The target is a DjlA co-chaperone N-terminal domain-containing protein from Alteromonadaceae, and the sequence shown may be only one domain of it.

Target sequence: MITKLKSWLQDNLKQQPENDNALELDLATAVLYCEVIRADNELDKQEQDLMQSMLVSQFQISEQQARELIHSSGDEAKHAADLVSFTRLVNERCDAQQKNLILENLWQLAYADDHLDPHEEHIIRRIADLLYLPHSQFIQAKLKVQENLDS

Starting design, an 89-residue minibinder: SLVARIAAILRLLANALEDVFSEAERSVFREFAEAFKENGGNADKTEESVEEILERYKKKVKLSKKFLVFVKFILRRLLRRLRKEEENQ

Computed backbone of the complex, before any changes:
Amino acid sequence: MITKLKSWLQDNLKQQPENDNALELDLATAVLYCEVIRADNELDKQEQDLMQSMLVSQFQISEQQARELIHSSGDEAKHAADLVSFTRLVNERCDAQQKNLILENLWQLAYADDHLDPHEEHIIRRIADLLYLPHSQFIQAKLKVQENLDS
Amino acid sequence: SLVARIAAILRLLANALEDVFSEAERSVFREFAEAFKENGGNADKTEESVEEILERYKKKVKLSKKFLVFVKFILRRLLRRLRKEEENQ
Repeated sequence: MITKLKSWLQDNLKQQPENDNALELDLATAVLYCEVIRADNELDKQEQDLMQSMLVSQFQISEQQARELIHSSGDEAKHAADLVSFTRLVNERCDAQQKNLILENLWQLAYADDHLDPHEEHIIRRIADLLYLPHSQFIQAKLKVQENLDS
Repeated sequence: SLVARIAAILRLLANALEDVFSEAERSVFREFAEAFKENGGNADKTEESVEEILERYKKKVKLSKKFLVFVKFILRRLLRRLRKEEENQ
């Protein structure tokens, strides 16, 4: 399913810095938030080693990133591959400011019901890592959203 | 067209959310897609239709808080885009 959404976004996401693709960015946020909601299911252990090797070799992420993604996702074989493919599309089509907006929107969605699930925070961190956003930016986005909620 | 793109997005979301939201919740997105198509790009009529759909489901089934948060996010953005298109015509 994410393949069709990836294809749609590939056709509609612009590579230009001043583009007007807010709808496409909001849809990318929505897709990534659905992955956040899918917390708590684990892959079969036989498949975890194979999936980790595939993710490292084909998508050029670290072993730690691949292992954390596999352990935190529910239907991990499918979701890990889909998440890596989708974040690669985002990295190819979006600049750092657009990716920061996605991160801020993920935090807004996670906080929207006044309760942040630790699993949601953990998945948002992994998404930020896959988007190559520095840890300082991950923290700053979280704090910015928290300050707006306290207002 | 924008309406066709929005309807396609809503149907893709209904299918992509199979293991995230219930079938009743996913049916809401399918009905949203039809509402956007049937109202022919009229943002006010579309907003009224999607609100009626959501209220009907609220009376018949339990909708999770995460679903309502997600729906509000998606509809606000889709309707805002539709209104911009309408105003630029």

The site is mostly helical. It offers nonpolar surface around target W8, L27, A30, C34, I37 and L109, alongside charged residues such as D26, R38 and E120. The binder meets it with helix 1, the following loop and helix 4. All structures here are models, and every effect on binding is computed from them rather than measured.

Round 1 makes the edit I9K in helix 1, where the isoleucine packs against target W8 and L27. Predicted affinity decreases, and the variant has no reliable binding pose. A charged amine is probably a poor partner for these nonpolar side chains, so the starting sequence remains the working design.

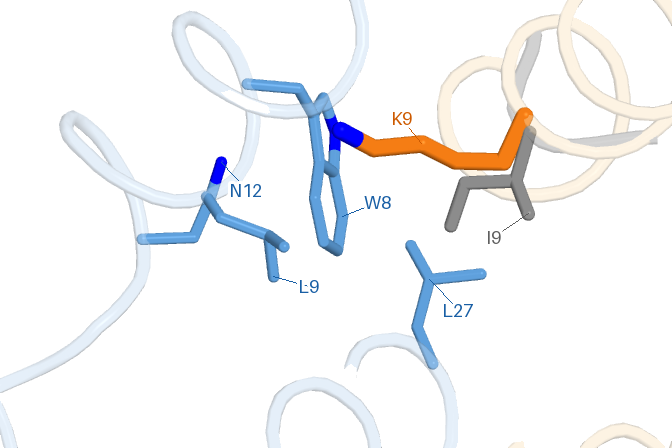
I9K overlaid on the earlier pose near target W8 and L27, with the old side chain gray, the new one orange and target residues blue. Throughout, dashed lines are the polar contacts of just the one model drawn; the text follows the consensus of the predictions, so the two can differ.

Round 2 tries V20Y in the loop, replacing a valine that rests on target I37 and R38. The score is essentially unchanged, and the edit is not kept. Tyrosine touches the same residues, and binder K65 gains a salt bridge to target D114, with no net benefit.

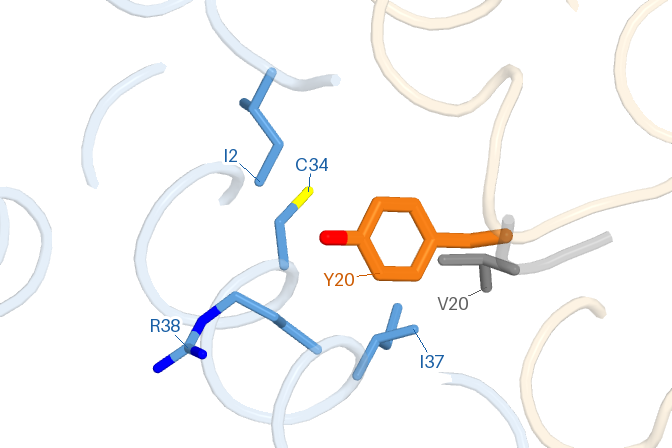
V20Y beside target C34, I37 and R38.

In round 3, F73R replaces a helix 4 phenylalanine that lies against target T29 and L109. The variant is predicted to bind far more weakly and is dropped. It cannot be docked with confidence, plausibly because arginine brings a charge to a spot that favors nonpolar packing.

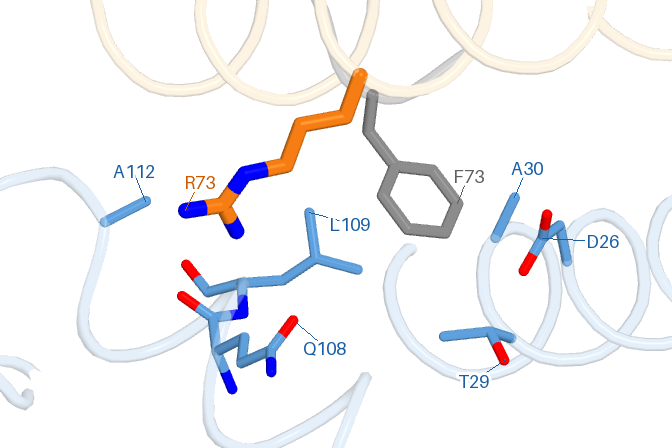
F73R overlaid on the earlier pose near target T29 and L109.

Round 4 tests A16H at the end of helix 1, where alanine contacts target M1 and L5. This edit is predicted to boost binding and enters the working design. Histidine keeps those contacts and also reaches target K4, so its extra surface may be what helps. Elsewhere, binder A8 meets target W8 and binder K66 packs on target D113, while binder V69 leaves target A112.

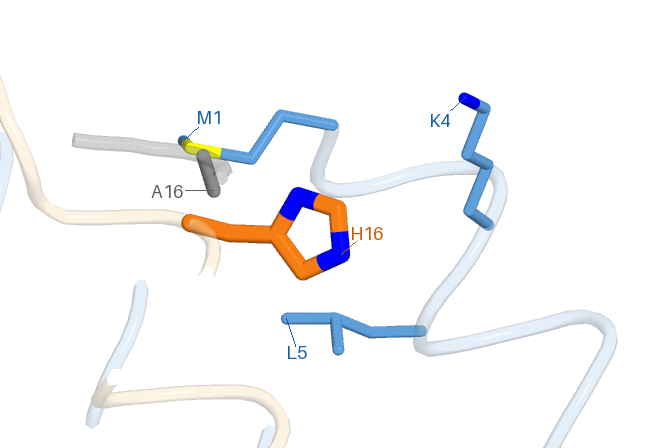
A16H with target M1, K4 and L5.

Round 5 brings E85D, shortening a helix 4 glutamate that only grazes target N19. Predicted affinity holds about level, and E85 stays. Aspartate makes no stable contact, although binder V20 picks up target C34. This peripheral position seems to contribute little.

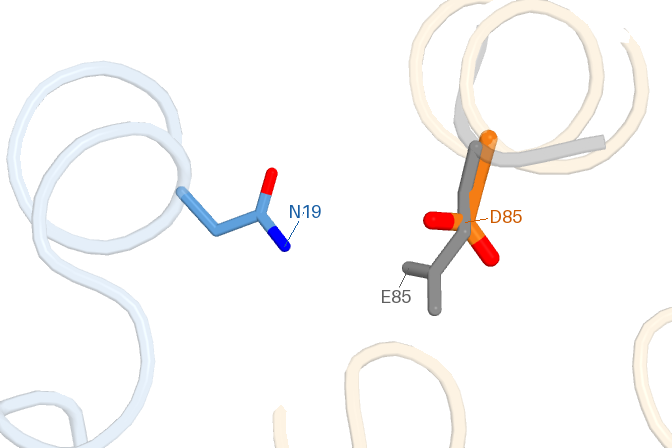
E85D near target N19.

Round 6 makes L13A in helix 1, where the leucine just brushes target L27. The variant is expected to be a weaker binder and is set aside. Alanine has no lasting contact, and binder L2 loses its packing on target L23. Bulk at position 13 may help seat the helix even when direct contact is light.

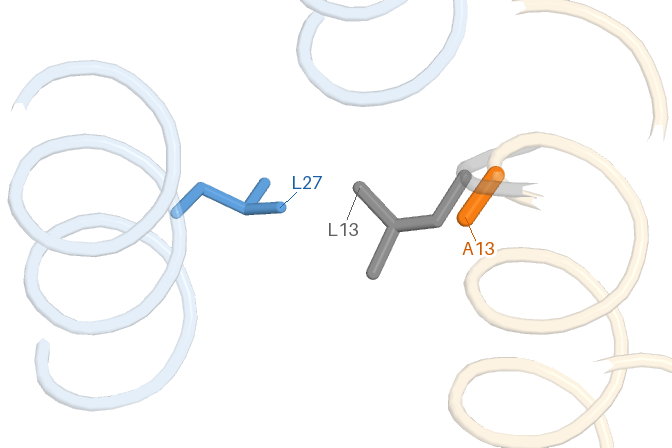
L13A near target L27.

Round 7 tries V28T in helix 2, at a valine with no consistent target contact. The two versions score alike, and the working design is unchanged. Threonine also stays clear of the target, which likely explains the indifference.

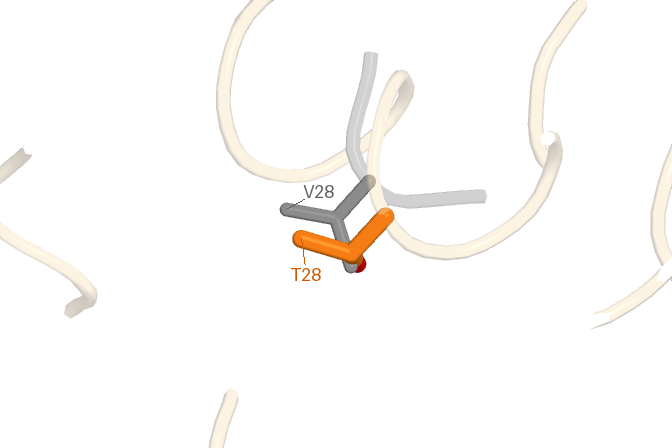
V28T, with no target residue close enough to draw.

Round 8 combines L17A, I74T, R77L and R81I. Binder L17 packs on target C34, and binder I74 on target A30 and Y33. Both arginines form salt bridges with target D26, with R77 also packing on it and R81 on target A22. Predicted affinity decreases sharply, no dependable pose emerges, and all four edits are discarded. Losing nonpolar packing along with both charge partners of D26 could account for this, but no single edit can be blamed.

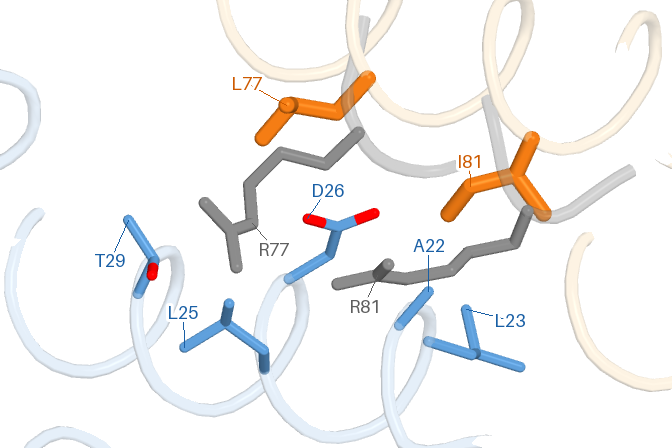
R77L and R81I near target A22, L25 and D26.

Round 9 groups L2S, D19S, K65N and K66D. Binder L2 packs on target L23, and binder K65 on target A112. Binder D19 forms a salt bridge with target R38 and a backbone hydrogen bond with target N41. Binder K66 lies against target I37, D40 and D113, hydrogen-bonds to the backbone of L109 and A110, and pairs with E120.

The set is predicted to diminish binding greatly and is not kept. The model finds no convincing pose. Putting aspartate among the acidic residues around K66 is a natural suspect, though the four effects cannot be separated.

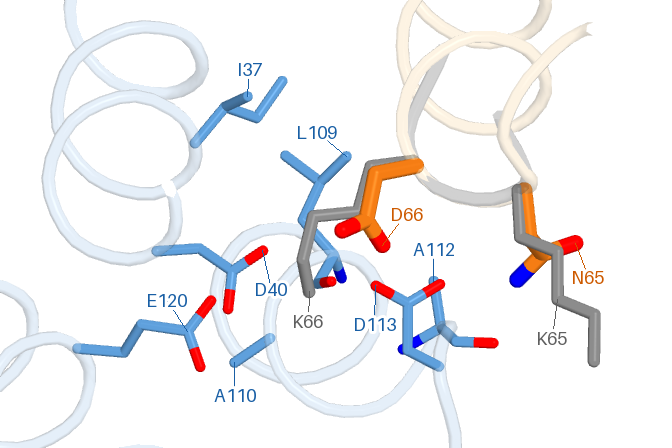
K66D and K65N overlaid on the earlier pose near target D40, A112, D113 and E120.

Round 10 tests V20F, again at the valine touching target I37 and R38. The variant is inferior by the score, so valine stays. Phenylalanine adds contact with target C34, but binder D19 loses its salt bridge to target R38. That loss may outweigh the added packing. Ring size alone is an unlikely cause, since tyrosine was tolerated.

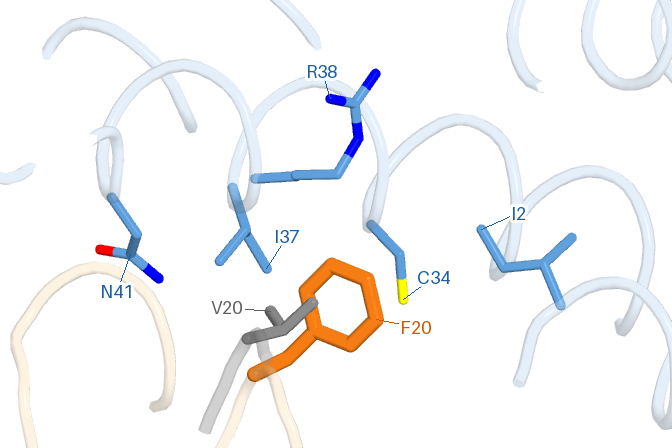
V20F against target C34, I37 and R38.

In round 11, V69I enlarges a helix 4 valine that packs on target L109. Predicted binding hardly moves, and the edit is not adopted. Isoleucine also reaches target A112, while binder K66 stops packing on target D113, and the two shifts may cancel.

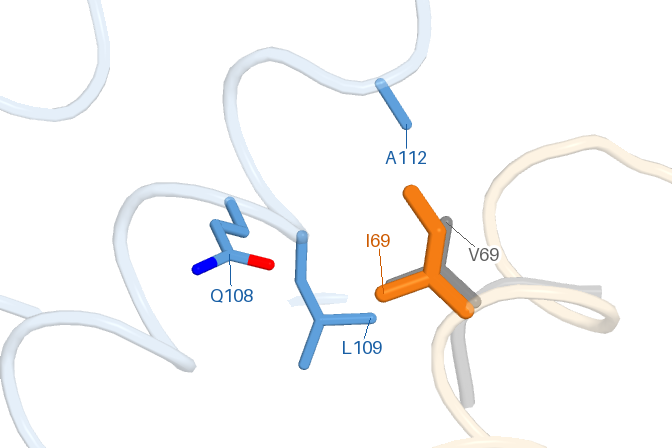
V69I beside target Q108, L109 and A112.

Round 12 makes I9L, at an isoleucine that in the working design rests on target L23. Predicted affinity increases, and the edit is carried forward. Leucine packs on target L27 instead, as does binder L12, and binder R81 gains packing on target D26. Leucine remains nonpolar but branches farther from the backbone, which may suit this surface better.

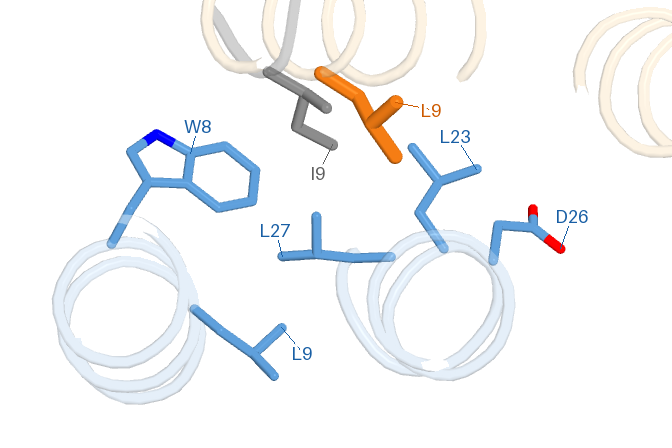
I9L near target W8, L23 and L27.

Round 13 tries L13Y, where the leucine lightly touches target L27 and A30. The variant is predicted to bind more tightly and becomes the working design. Tyrosine packs on target A30, and binder R77 gains target L25, although binder L12 loses target L27 and binder I74 loses target A30 and Y33. The ring probably fills space over the small alanine, consistent with the cost of shrinking position 13 earlier.

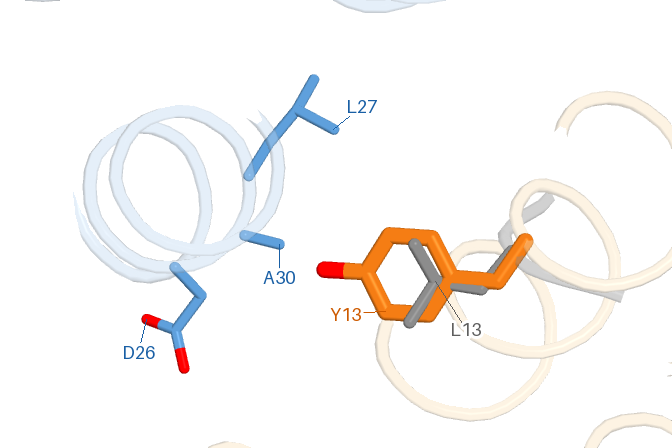
L13Y with target D26, L27 and A30.

Round 14 tests F70Y in helix 4, whose phenylalanine sits against target A30, Y33, C34 and I37. The variant is expected to be a much weaker binder, and F70 is retained. No trustworthy pose is found. The only addition is a hydroxyl, which suggests that this largely nonpolar pocket lacks either room or a hydrogen-bond partner for it.

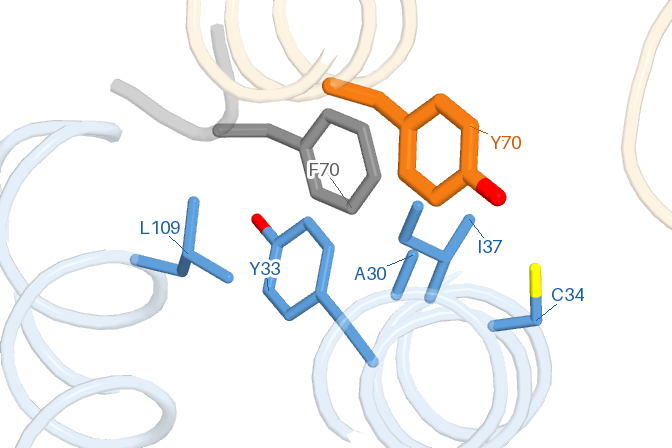
F70Y among target A30, Y33, C34 and I37.

Round 15 makes L9A, at a leucine now packing on target W8 and L27. Predicted affinity decreases steeply, so leucine stays. Alanine only skims target L27, and although binder Y13 now contacts that residue, binder R77 loses target L25. Taken with the lysine result, this suggests that position 9 needs both size and nonpolar character.

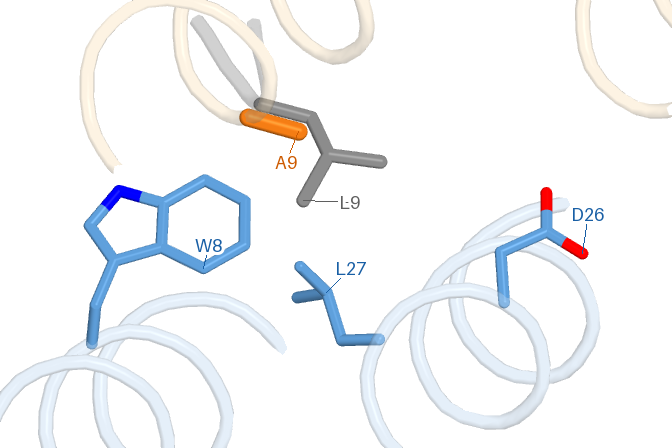
L9A near target W8 and L27.

In round 16, F21M replaces a loop phenylalanine that rests on target I37. The variant is far inferior by the score and is left behind. Its placement on the target is uncertain. Methionine is also nonpolar, so the ring's rigid shape may be what matters, though the contacts alone do not explain so large an effect.

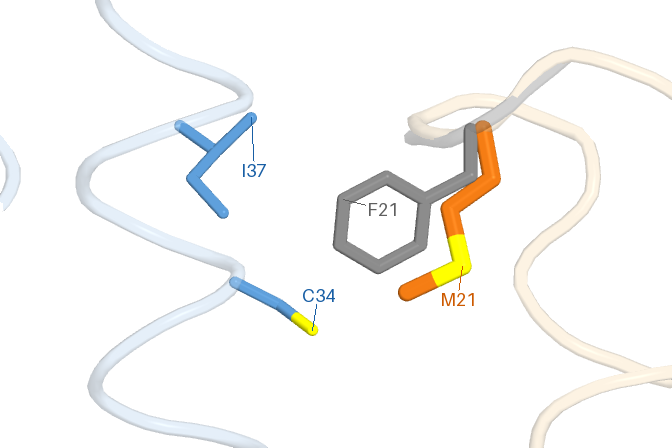
F21M overlaid on the earlier pose near target C34 and I37.

Round 17 combines A8S, H16A, F73I and R77Q. Binder A8 grazes target W8, and binder H16 packs on target K4 and L5. Binder F73 contacts target Y33, N105, Q108 and L109, while binder R77 packs on target L25 and forms a salt bridge with D26. Together the edits are predicted to boost binding, and all four are kept.

The new S8 hydrogen-bonds to target W8, A16 keeps target K4, I73 keeps target Y33, N105 and L109, and Q77 has only marginal contact with target D26. Binder N15 gains a backbone hydrogen bond with target K4 and binder V69 reaches target Q108, while binder K66 loses its salt bridge to target D113. The new hydrogen bonds may help, but no edit can be credited alone. In this combination, neither the histidine from round 4 nor the R77 salt bridge appears essential.

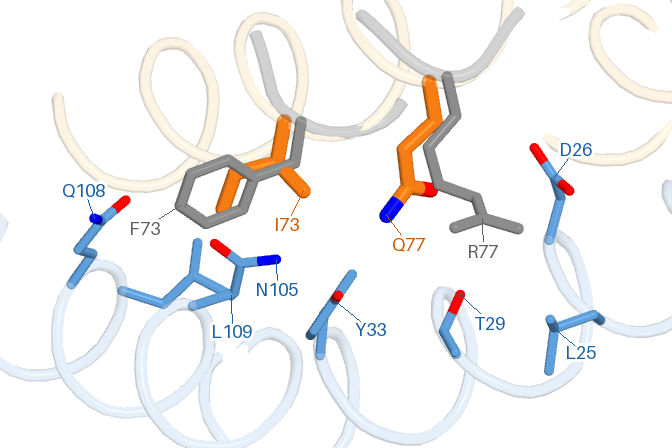
F73I and R77Q near target D26, Y33, N105 and L109.

This working design is the best overall. It differs from the start by A8S, I9L, L13Y, F73I and R77Q, has a confidently modelled interface, and is predicted to bind far more tightly.

Final design: SLVARIASLLRLYANALEDVFSEAERSVFREFAEAFKENGGNADKTEESVEEILERYKKKVKLSKKFLVFVKIILRQLLRRLRKEEENQ

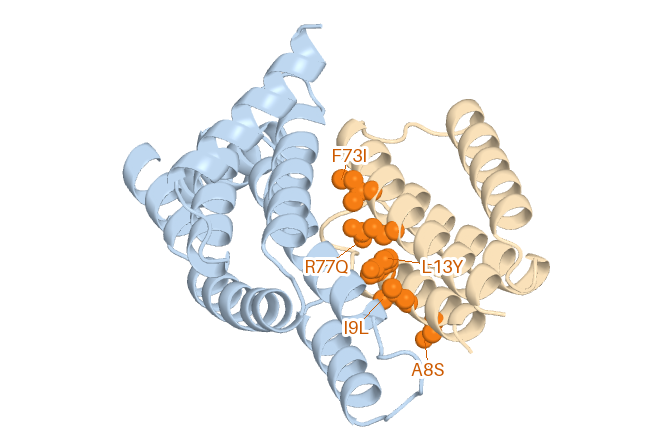
The final complex, with the target pale blue, the binder pale orange and side chains that differ from the start as orange spheres.

Against this target, the predictions favor a well-fitted nonpolar core. In binder helix 1, that means leucine at position 9 against target W8 and L27, and a large residue such as tyrosine at 13 over target A30. In the loop, they favor phenylalanine at 21 on target I37, with nothing gained from an aromatic residue at 20. In helix 4, they favor phenylalanine at 70 and a nonpolar side chain at 73 against target L109.

Around that core, the best model pairs binder D19 with target R38, binder K66 with target E120, and binder R81 with target D26. These salt bridges look worth preserving, although those binder residues were changed only in groups. The conservative edits at binder positions 28, 69 and 85 make little difference. The predictions argue against a positive charge at 9 or 73, alanine at 9 or 13, a hydroxyl on the ring at 70, and methionine in place of the ring at 21.